The target is a bacterial AMP-binding enzyme C-terminal domain-containing protein.

Target sequence: MIIRGGENVYCVEVENALFTHPEVTDAAVVGIPDRILGEEVGAVIQVRSQATLSEEALRHYLSERLAAFKVPCRIEMLREPLPRNANGKILKAELKLRFIAADTPSR

Starting nanobody, numbered sequentially rather than by an antibody scheme: QVQLQESGGGLVQAGGSLRLSCAASGRTFSLYAMGWFRQAPGKEREFVATITGIDDITYYTDSVKGRFTISRDNAKNTVYLQMNSLKPDDTAVYYCAAKDPNGPRGIPEENYAYWGQGTQVTVSS

Co-folded model of the target and the binder:
């Protein structure tokens, strides 16, 4: 569960909406630390190899299916598999670090 | 490892109905998300419907919504596709498929690890 500006966002609800998209192979939703909101909603998306899906198009798709505060404000789109442990669970801590590293300039 | 076998295909007049069955082998059938795909002559295989393993949550491609129903019977290790109000455009080989429960969770066919041999559905005008 992500608490964004005092509102509850359940990762599974956002992930299930993503899994209905024909170009989305896999997805994970994480909370990203934010000075103002406490957390913001981030998503890491594995897209199908021939996909032309843009981040903007994906946000639009989600806005038709989710309340506005649940739509991820941070989206990273990959063609590589998301990291999983031996039991198939996505390593969300590693994904959070990708967003934190992106907020911090190199060195 | 899951082995899948489709049945129930055939020739039907437009507006008619068919029910496809997919028998699965394996003790953990209830954990597998299952799907139906179809391939018309000269076209790429396309997604039709999926049902999740534990929650039985269903998704459909837009062209079949309201006409097709996916369901599962875990006691019989079988998934079904009820196809109503059939159109000539529904003519295709229909494939049953299963996802690895430890793998990616989206609907693209690259996520499906196990496939049946297919059953022909032909809808005549």
């Amino acid at each position: 569960m992500i608490i964004r500006g005092g509102e509850n966002v359940y990762c599974v609800e956002v992930e299930n909406a993503l899994f209905t998209h024909p170009e989305v192979t896999d997805a994970a939703v994480v909370g990203i630390p934010d000075r103002i909101l406490g957390e913001e909603v981030g998503a890491v998306i594995q897209v199908r190899s021939q996909a032309t899906l843009s981040e903007e198009a994906l946000r639009h798709y989600l806005s038709e299916r989710l309340a506005a505060f649940k739509v991820p404000c941070r989206i990273e789109m990959l063609r590589e598999p998301l990291p999983r442990n031996a039991n198939g669970k996505i390593l969300k801590a590693e994904l959070k670090l990708r967003f934190i590293a992106a907020d911090t300039p190199s060195r | 490892q899951v082995q899948l076998q489709e049945s129930g295909g055939g020739l039907v007049q437009a507006g008619g109905s068919l029910r496809l069955s997919c028998a699965a082998s394996g003790r953990t059938f209830s954990l597998y998300a299952m799907g139906w795909f179809r391939q018309a002559p000269g076209k790429e295989r396309e997604f039709v419907a999926t049902i999740t393993g534990i929650d039985d949550i269903t998704y459909y491609t837009d062209s079949v919504k309201g006409r097709f129903t996916i369901s599962r019977d875990n006691a019989k290790n079988t998934v079904y596709l009820q196809m109503n109000s059939l159109k000539p455009d529904d003519t295709a080989v229909y494939y049953c498929a299963a996802k690895d429960p430890n793998g990616p969770r989206g609907i693209p066919e690259e996520n499906y690890a196990y496939w049946g041999q297919g059953t022909q559905v032909t809808v005549s005008s």

All structures and binding effects described here come from computation, not from measurement.

## Round 1: N111R

Problem: What does N111R, in the binder's CDR3, do?

Solution: It is predicted to impair binding severely. N111 hydrogen-bonds to the backbone of target T25, whereas the arginine variant has no reliable bound position. A long, charged side chain probably fits poorly so close to the target strand. The starting design remains the parent, the best design so far.

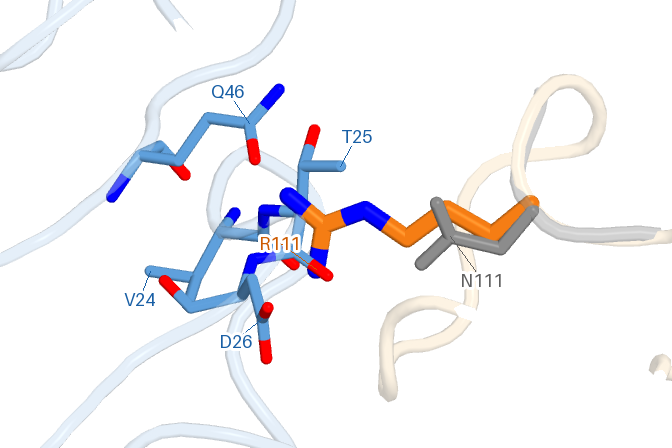
N111R laid onto the parent's pose near target V24, T25, D26 and Q46, with the old side chain gray, the new one orange and target residues blue. Each close-up shows one of several predicted models, with close polar atoms joined by dashes; the text goes by what most predictions agree on, which may be fewer bonds.

## Round 2: P108W/E110S

Problem: How does the CDR3 pair P108W/E110S fare?

Solution: Together the edits are predicted to impair binding greatly. In the parent, P108 rests against target V24, T25 and R48, and E110 hydrogen-bonds to T25. The variant cannot be placed with confidence and is dropped. Either tryptophan's bulk or serine's short reach could be responsible.

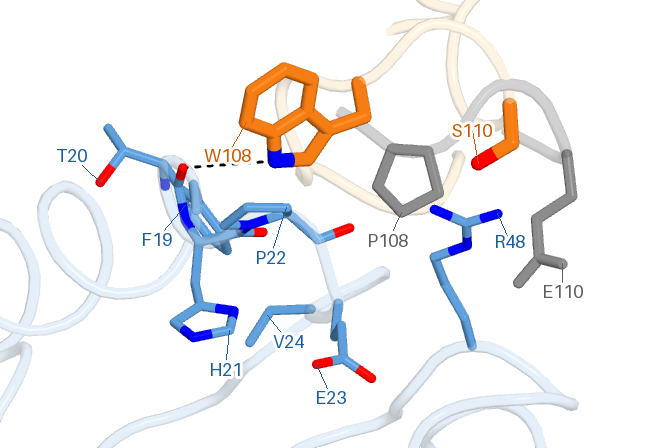
P108W/E110S with target residues F19 through V24 and R48.

## Round 3: R105G/N111L

Problem: What follows from R105G/N111L, both in CDR3?

Solution: The pair is predicted to impair binding sharply. Parent R105 lies against target F19 and makes a backbone hydrogen bond with D26. Glycine removes that side chain, while leucine lacks the amide through which N111 holds T25. No dependable pose emerges, and the two effects cannot be separated. The parent stays.

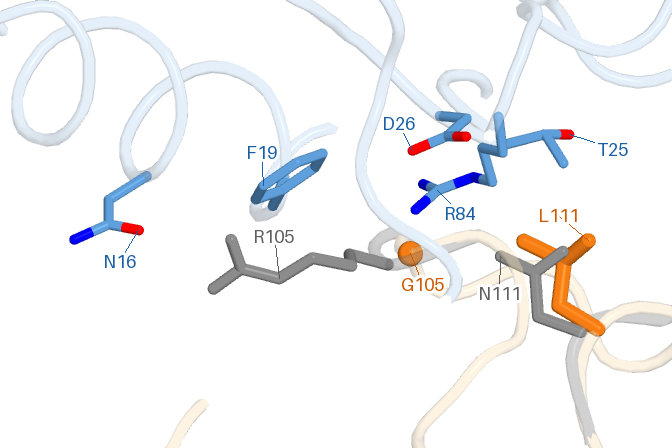
R105G/N111L laid onto the parent's pose, with target N16, F19, T25, D26 and R84.

## Round 4: I57S

Problem: Does I57S, in CDR2, change anything?

Solution: It is predicted to improve binding, and the variant becomes the parent. Neither residue touches the target consistently, so local contacts offer no explanation. Elsewhere, binder E110 trades its hydrogen bond to target T25 for a salt bridge with R48. That charge pairing may help, though its link to the edit is unclear.

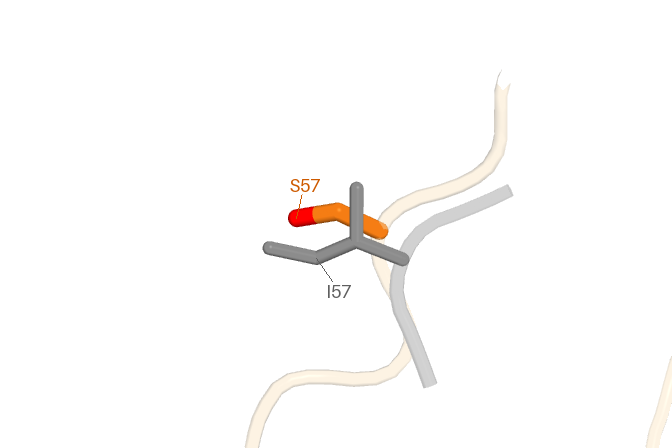
I57S, with no target residue close enough to draw.

## Round 5: E110T

Problem: What happens with E110T in CDR3?

Solution: This edit is predicted to impair binding and is not kept. Glutamate lies along target R48 and pairs with its positive charge. Threonine, shorter and neutral, makes no lasting contact, which suggests that reach and charge matter here.

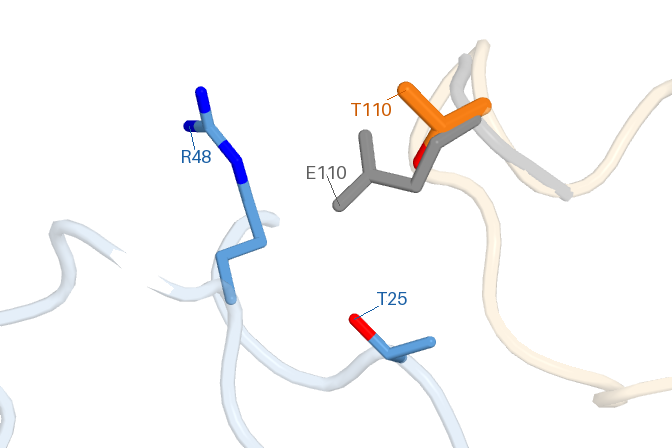
E110T beside target T25 and R48.

## Round 6: N111Y

Problem: How does CDR3 respond to N111Y?

Solution: Tyrosine is predicted to impair binding heavily, so the parent stands. Where asparagine bonds to the backbone of target T25, the variant has no trustworthy pose. As with arginine, a large side chain seems to lack room.

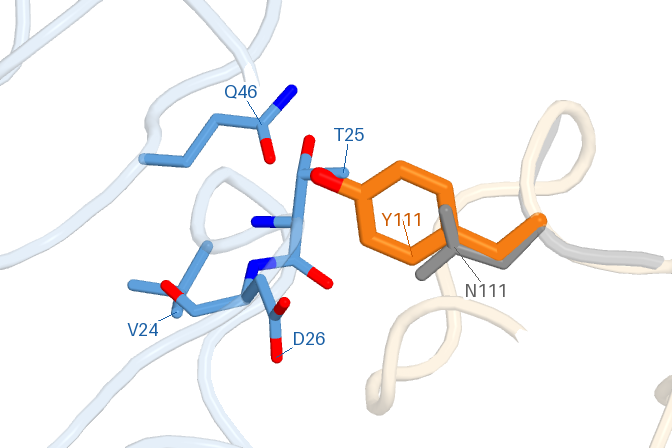
N111Y laid onto the parent's pose, near target V24, T25, D26 and Q46.

## Round 7: E110Y

Problem: What is the effect of E110Y in CDR3?

Solution: It is predicted to impair binding and is set aside. Tyrosine touches target T25 and R48 and hydrogen-bonds to T25, but cannot form the salt bridge. Binder Y59 gains a hydrogen bond to target N16, and binder I107 a backbone bond to F19. However, I107 leaves target P22, binder P108 leaves T25 and R48, and binder R105 nears the like-charged target R84. The new bonds apparently do not repay these costs.

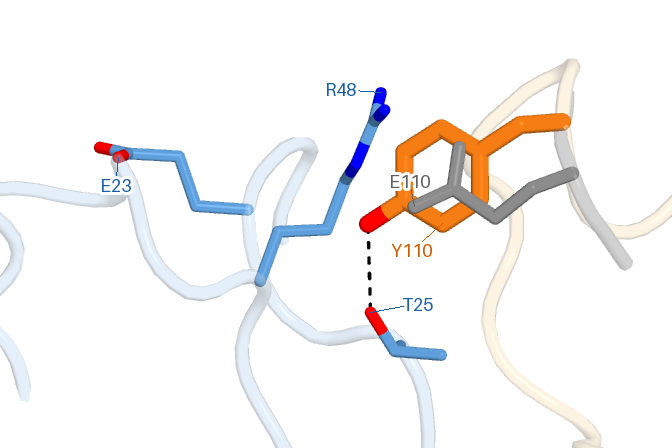
E110Y with target E23, T25 and R48.

## Round 8: G106Y

Problem: What comes of G106Y, midway along CDR3?

Solution: The edit is predicted to impair binding drastically and is discarded. G106 and target T25 share a hydrogen bond between their backbones, while the tyrosine variant cannot be positioned reliably. Having no side chain probably lets glycine approach the strand this closely.

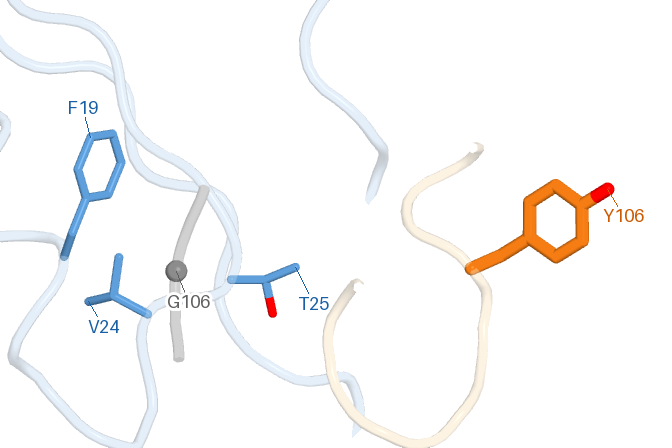
G106Y laid onto the parent's pose, with target F19, V24 and T25.

## Round 9: Y59L

Problem: What does Y59L do in CDR2?

Solution: It is predicted to leave binding about the same, and the parent keeps Y59. Both side chains lean on T20 in a target helix, so this contact seems to need neither a ring nor a hydroxyl.

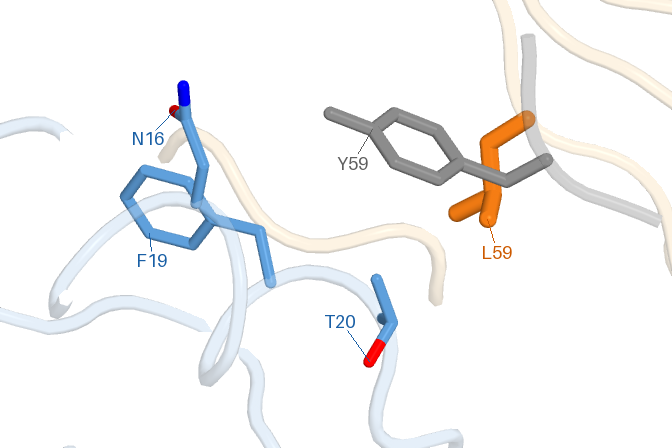
Y59L near target N16, F19 and T20.

## Round 10: N102G

Problem: How does N102G in CDR3 compare with the parent?

Solution: Predicted binding is essentially unchanged. Asparagine touches target G88, whereas glycine makes a backbone hydrogen bond with R84 in the same target loop. One contact may offset the other, and N102 is retained.

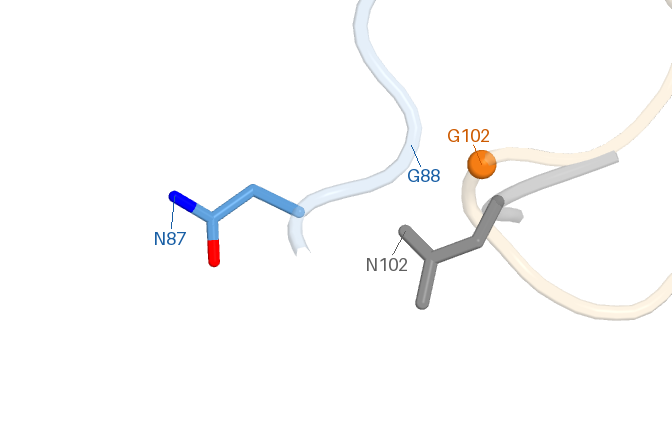
N102G beside target N87 and G88.

## Round 11: R105Y

Problem: What results from R105Y in CDR3?

Solution: Tyrosine is predicted to impair binding markedly and is not adopted. It still meets target F19, but the backbone hydrogen bond with D26 disappears, and binder P104 loses touch with target T25. The rigid ring may nudge the loop off the strand, so covering F19 alone appears insufficient.

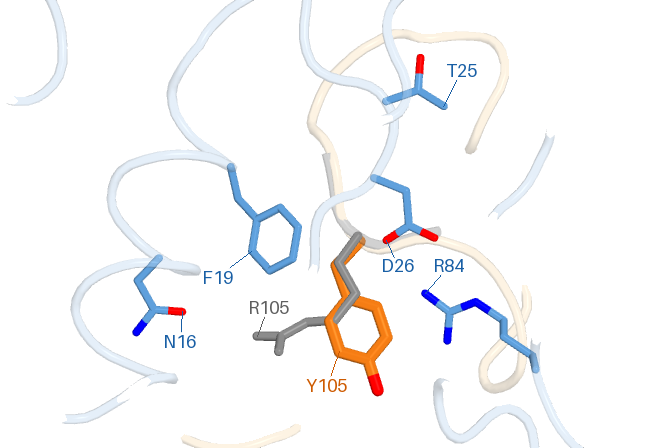
R105Y with target N16, F19, T25, D26 and R84.

## Round 12: P108E

Problem: What about P108E in CDR3?

Solution: It is predicted to impair binding severely, leaving the parent in place. Proline nestles against target V24, T25 and R48, but glutamate yields no credible pose despite the nearby positive charge. The site probably favors proline's compact, nonpolar ring and its restraint on the backbone.

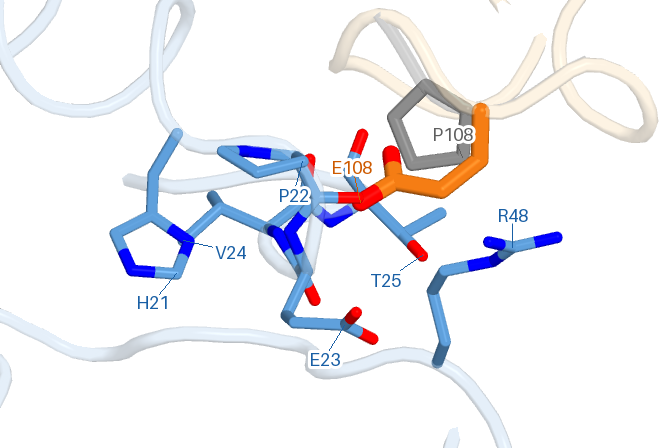
P108E laid onto the parent's pose, with target H21 through T25 and R48.

## Round 13: G53L/E109P

Problem: How does G53L/E109P, spanning CDR2 and CDR3, perform?

Solution: The pair is predicted to improve binding, and both edits are carried forward. Binder position 53 has no consistent target contact before or after, and position 109 only grazes target R48 either way. Binder R105 moves near target R84, hardly a favorable charge pairing, so contacts do not explain the gain. Proline might stiffen CDR3, but neither edit is tested alone.

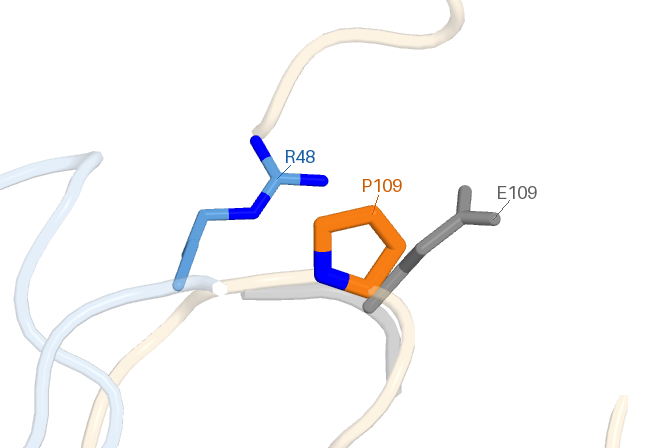
E109P beside target R48.

## Round 14: E110I

Problem: What does E110I bring to CDR3?

Solution: Isoleucine is predicted to impair binding, so E110 stays. The salt bridge to target R48 gives way to a faint brush with T25. Binder E44 now pairs with R48, and binder Y59 bonds to the backbone of target T20. Binder R105 moves away from target R84 but loses its backbone bond with D26. A salt bridge from elsewhere does not seem to make up for the losses in CDR3.

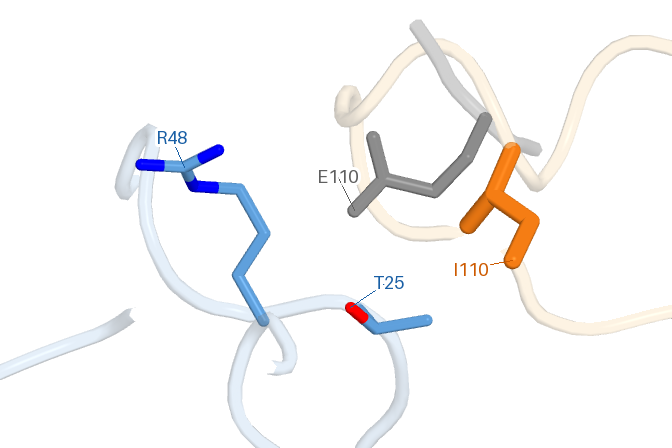
E110I near target T25 and R48.

## Round 15: N111T

Problem: Where does N111T, in CDR3, lead?

Solution: Threonine is predicted to improve binding and joins the parent. It sits against target T25 in place of asparagine's hydrogen bond. Binder R105 gains a bond between its backbone and T25's and comes to rest on target R84, while binder E110 also touches T25. Binder N102 and P104 lose their contacts with target G88 and T25, respectively. A compact side chain may let the loop settle better along the strand.

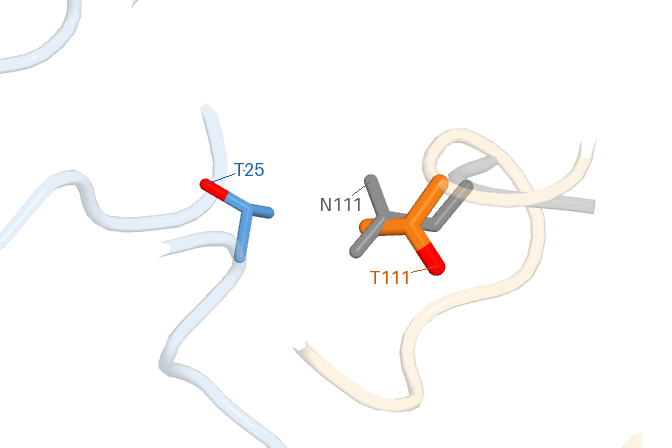
N111T beside target T25.

## Round 16: T52I/I54S

Problem: What is the effect of T52I/I54S in CDR2?

Solution: The pair makes no appreciable difference to predicted binding and is not carried forward. Neither position engages the target steadily before or after, consistent with the neutral result.

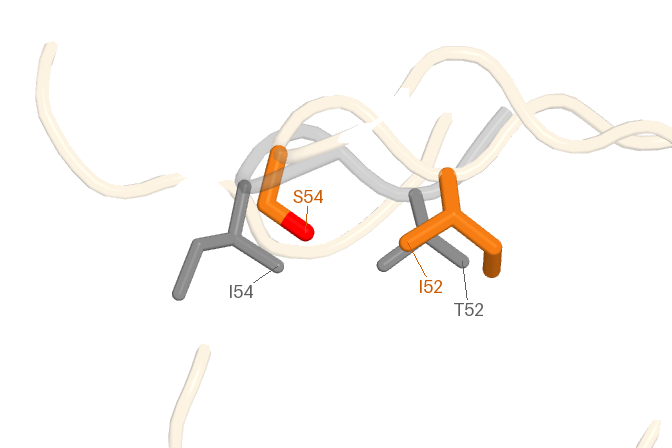
T52I/I54S, with no target residue near enough to draw.

## Round 17: R105N

Problem: How does R105N in CDR3 turn out?

Solution: Asparagine is predicted to impair binding, and R105 stays. It keeps the contact with target F19 and the backbone bond with D26, but loses the backbone bond with T25 and the contact with R84. Arginine's long side chain appears to be worth the proximity of two positive charges.

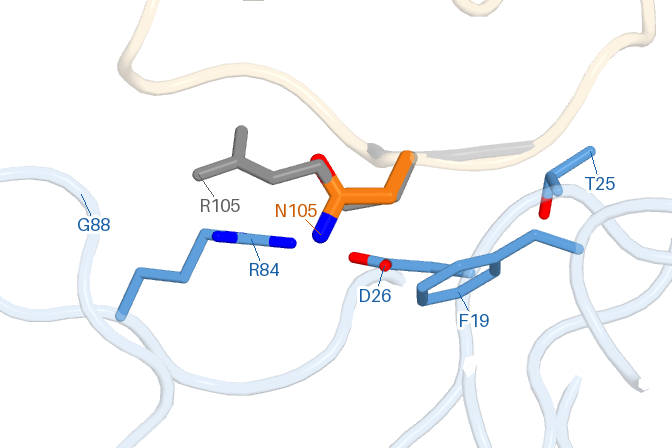
R105N with target F19, T25, D26, R84 and G88.

## The final design

The best design, from round 15, carries G53L/I57S/E109P/N111T. It is predicted to bind far better than the start, with moderate confidence in the modelled interface.

Final sequence: QVQLQESGGGLVQAGGSLRLSCAASGRTFSLYAMGWFRQAPGKEREFVATITLIDDSTYYTDSVKGRFTISRDNAKNTVYLQMNSLKPDDTAVYYCAAKDPNGPRGIPPETYAYWGQGTQVTVSS

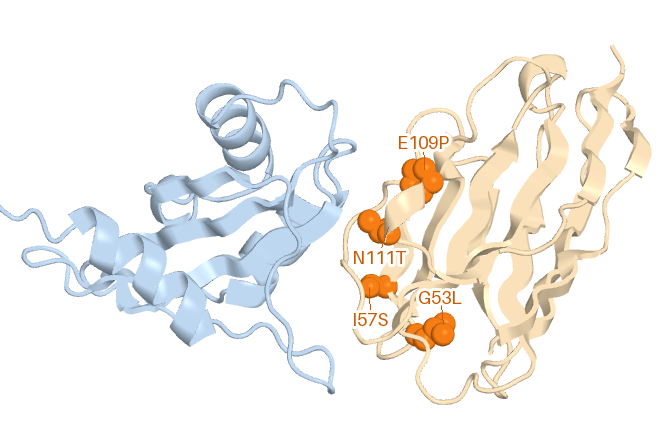
The final complex, with the target pale blue, the binder pale orange and side chains that differ from the start as orange spheres.

## What this target wants

The predictions favor a CDR3 lying along target T25 and D26, held by backbone hydrogen bonds from binder R105 and G106. They favor arginine at 105, reaching target F19 and R84, glycine at 106, and proline at 108 against V24, T25 and R48. Position 110 does best with glutamate paired to target R48, and 111 with a compact threonine against T25.

Binder P104 on target D26 and I107 on H21 and P22 add to the interface, though neither is varied. Binder positions 59 and 102 look more tolerant, accepting leucine and glycine respectively. Edits with little direct contact, I57S and the pair G53L/E109P, also improve predicted binding, for uncertain reasons.

The predictions argue against tyrosine or asparagine at binder position 105, bulk at 106 or 111, glutamate at 108, and neutral replacements for E110.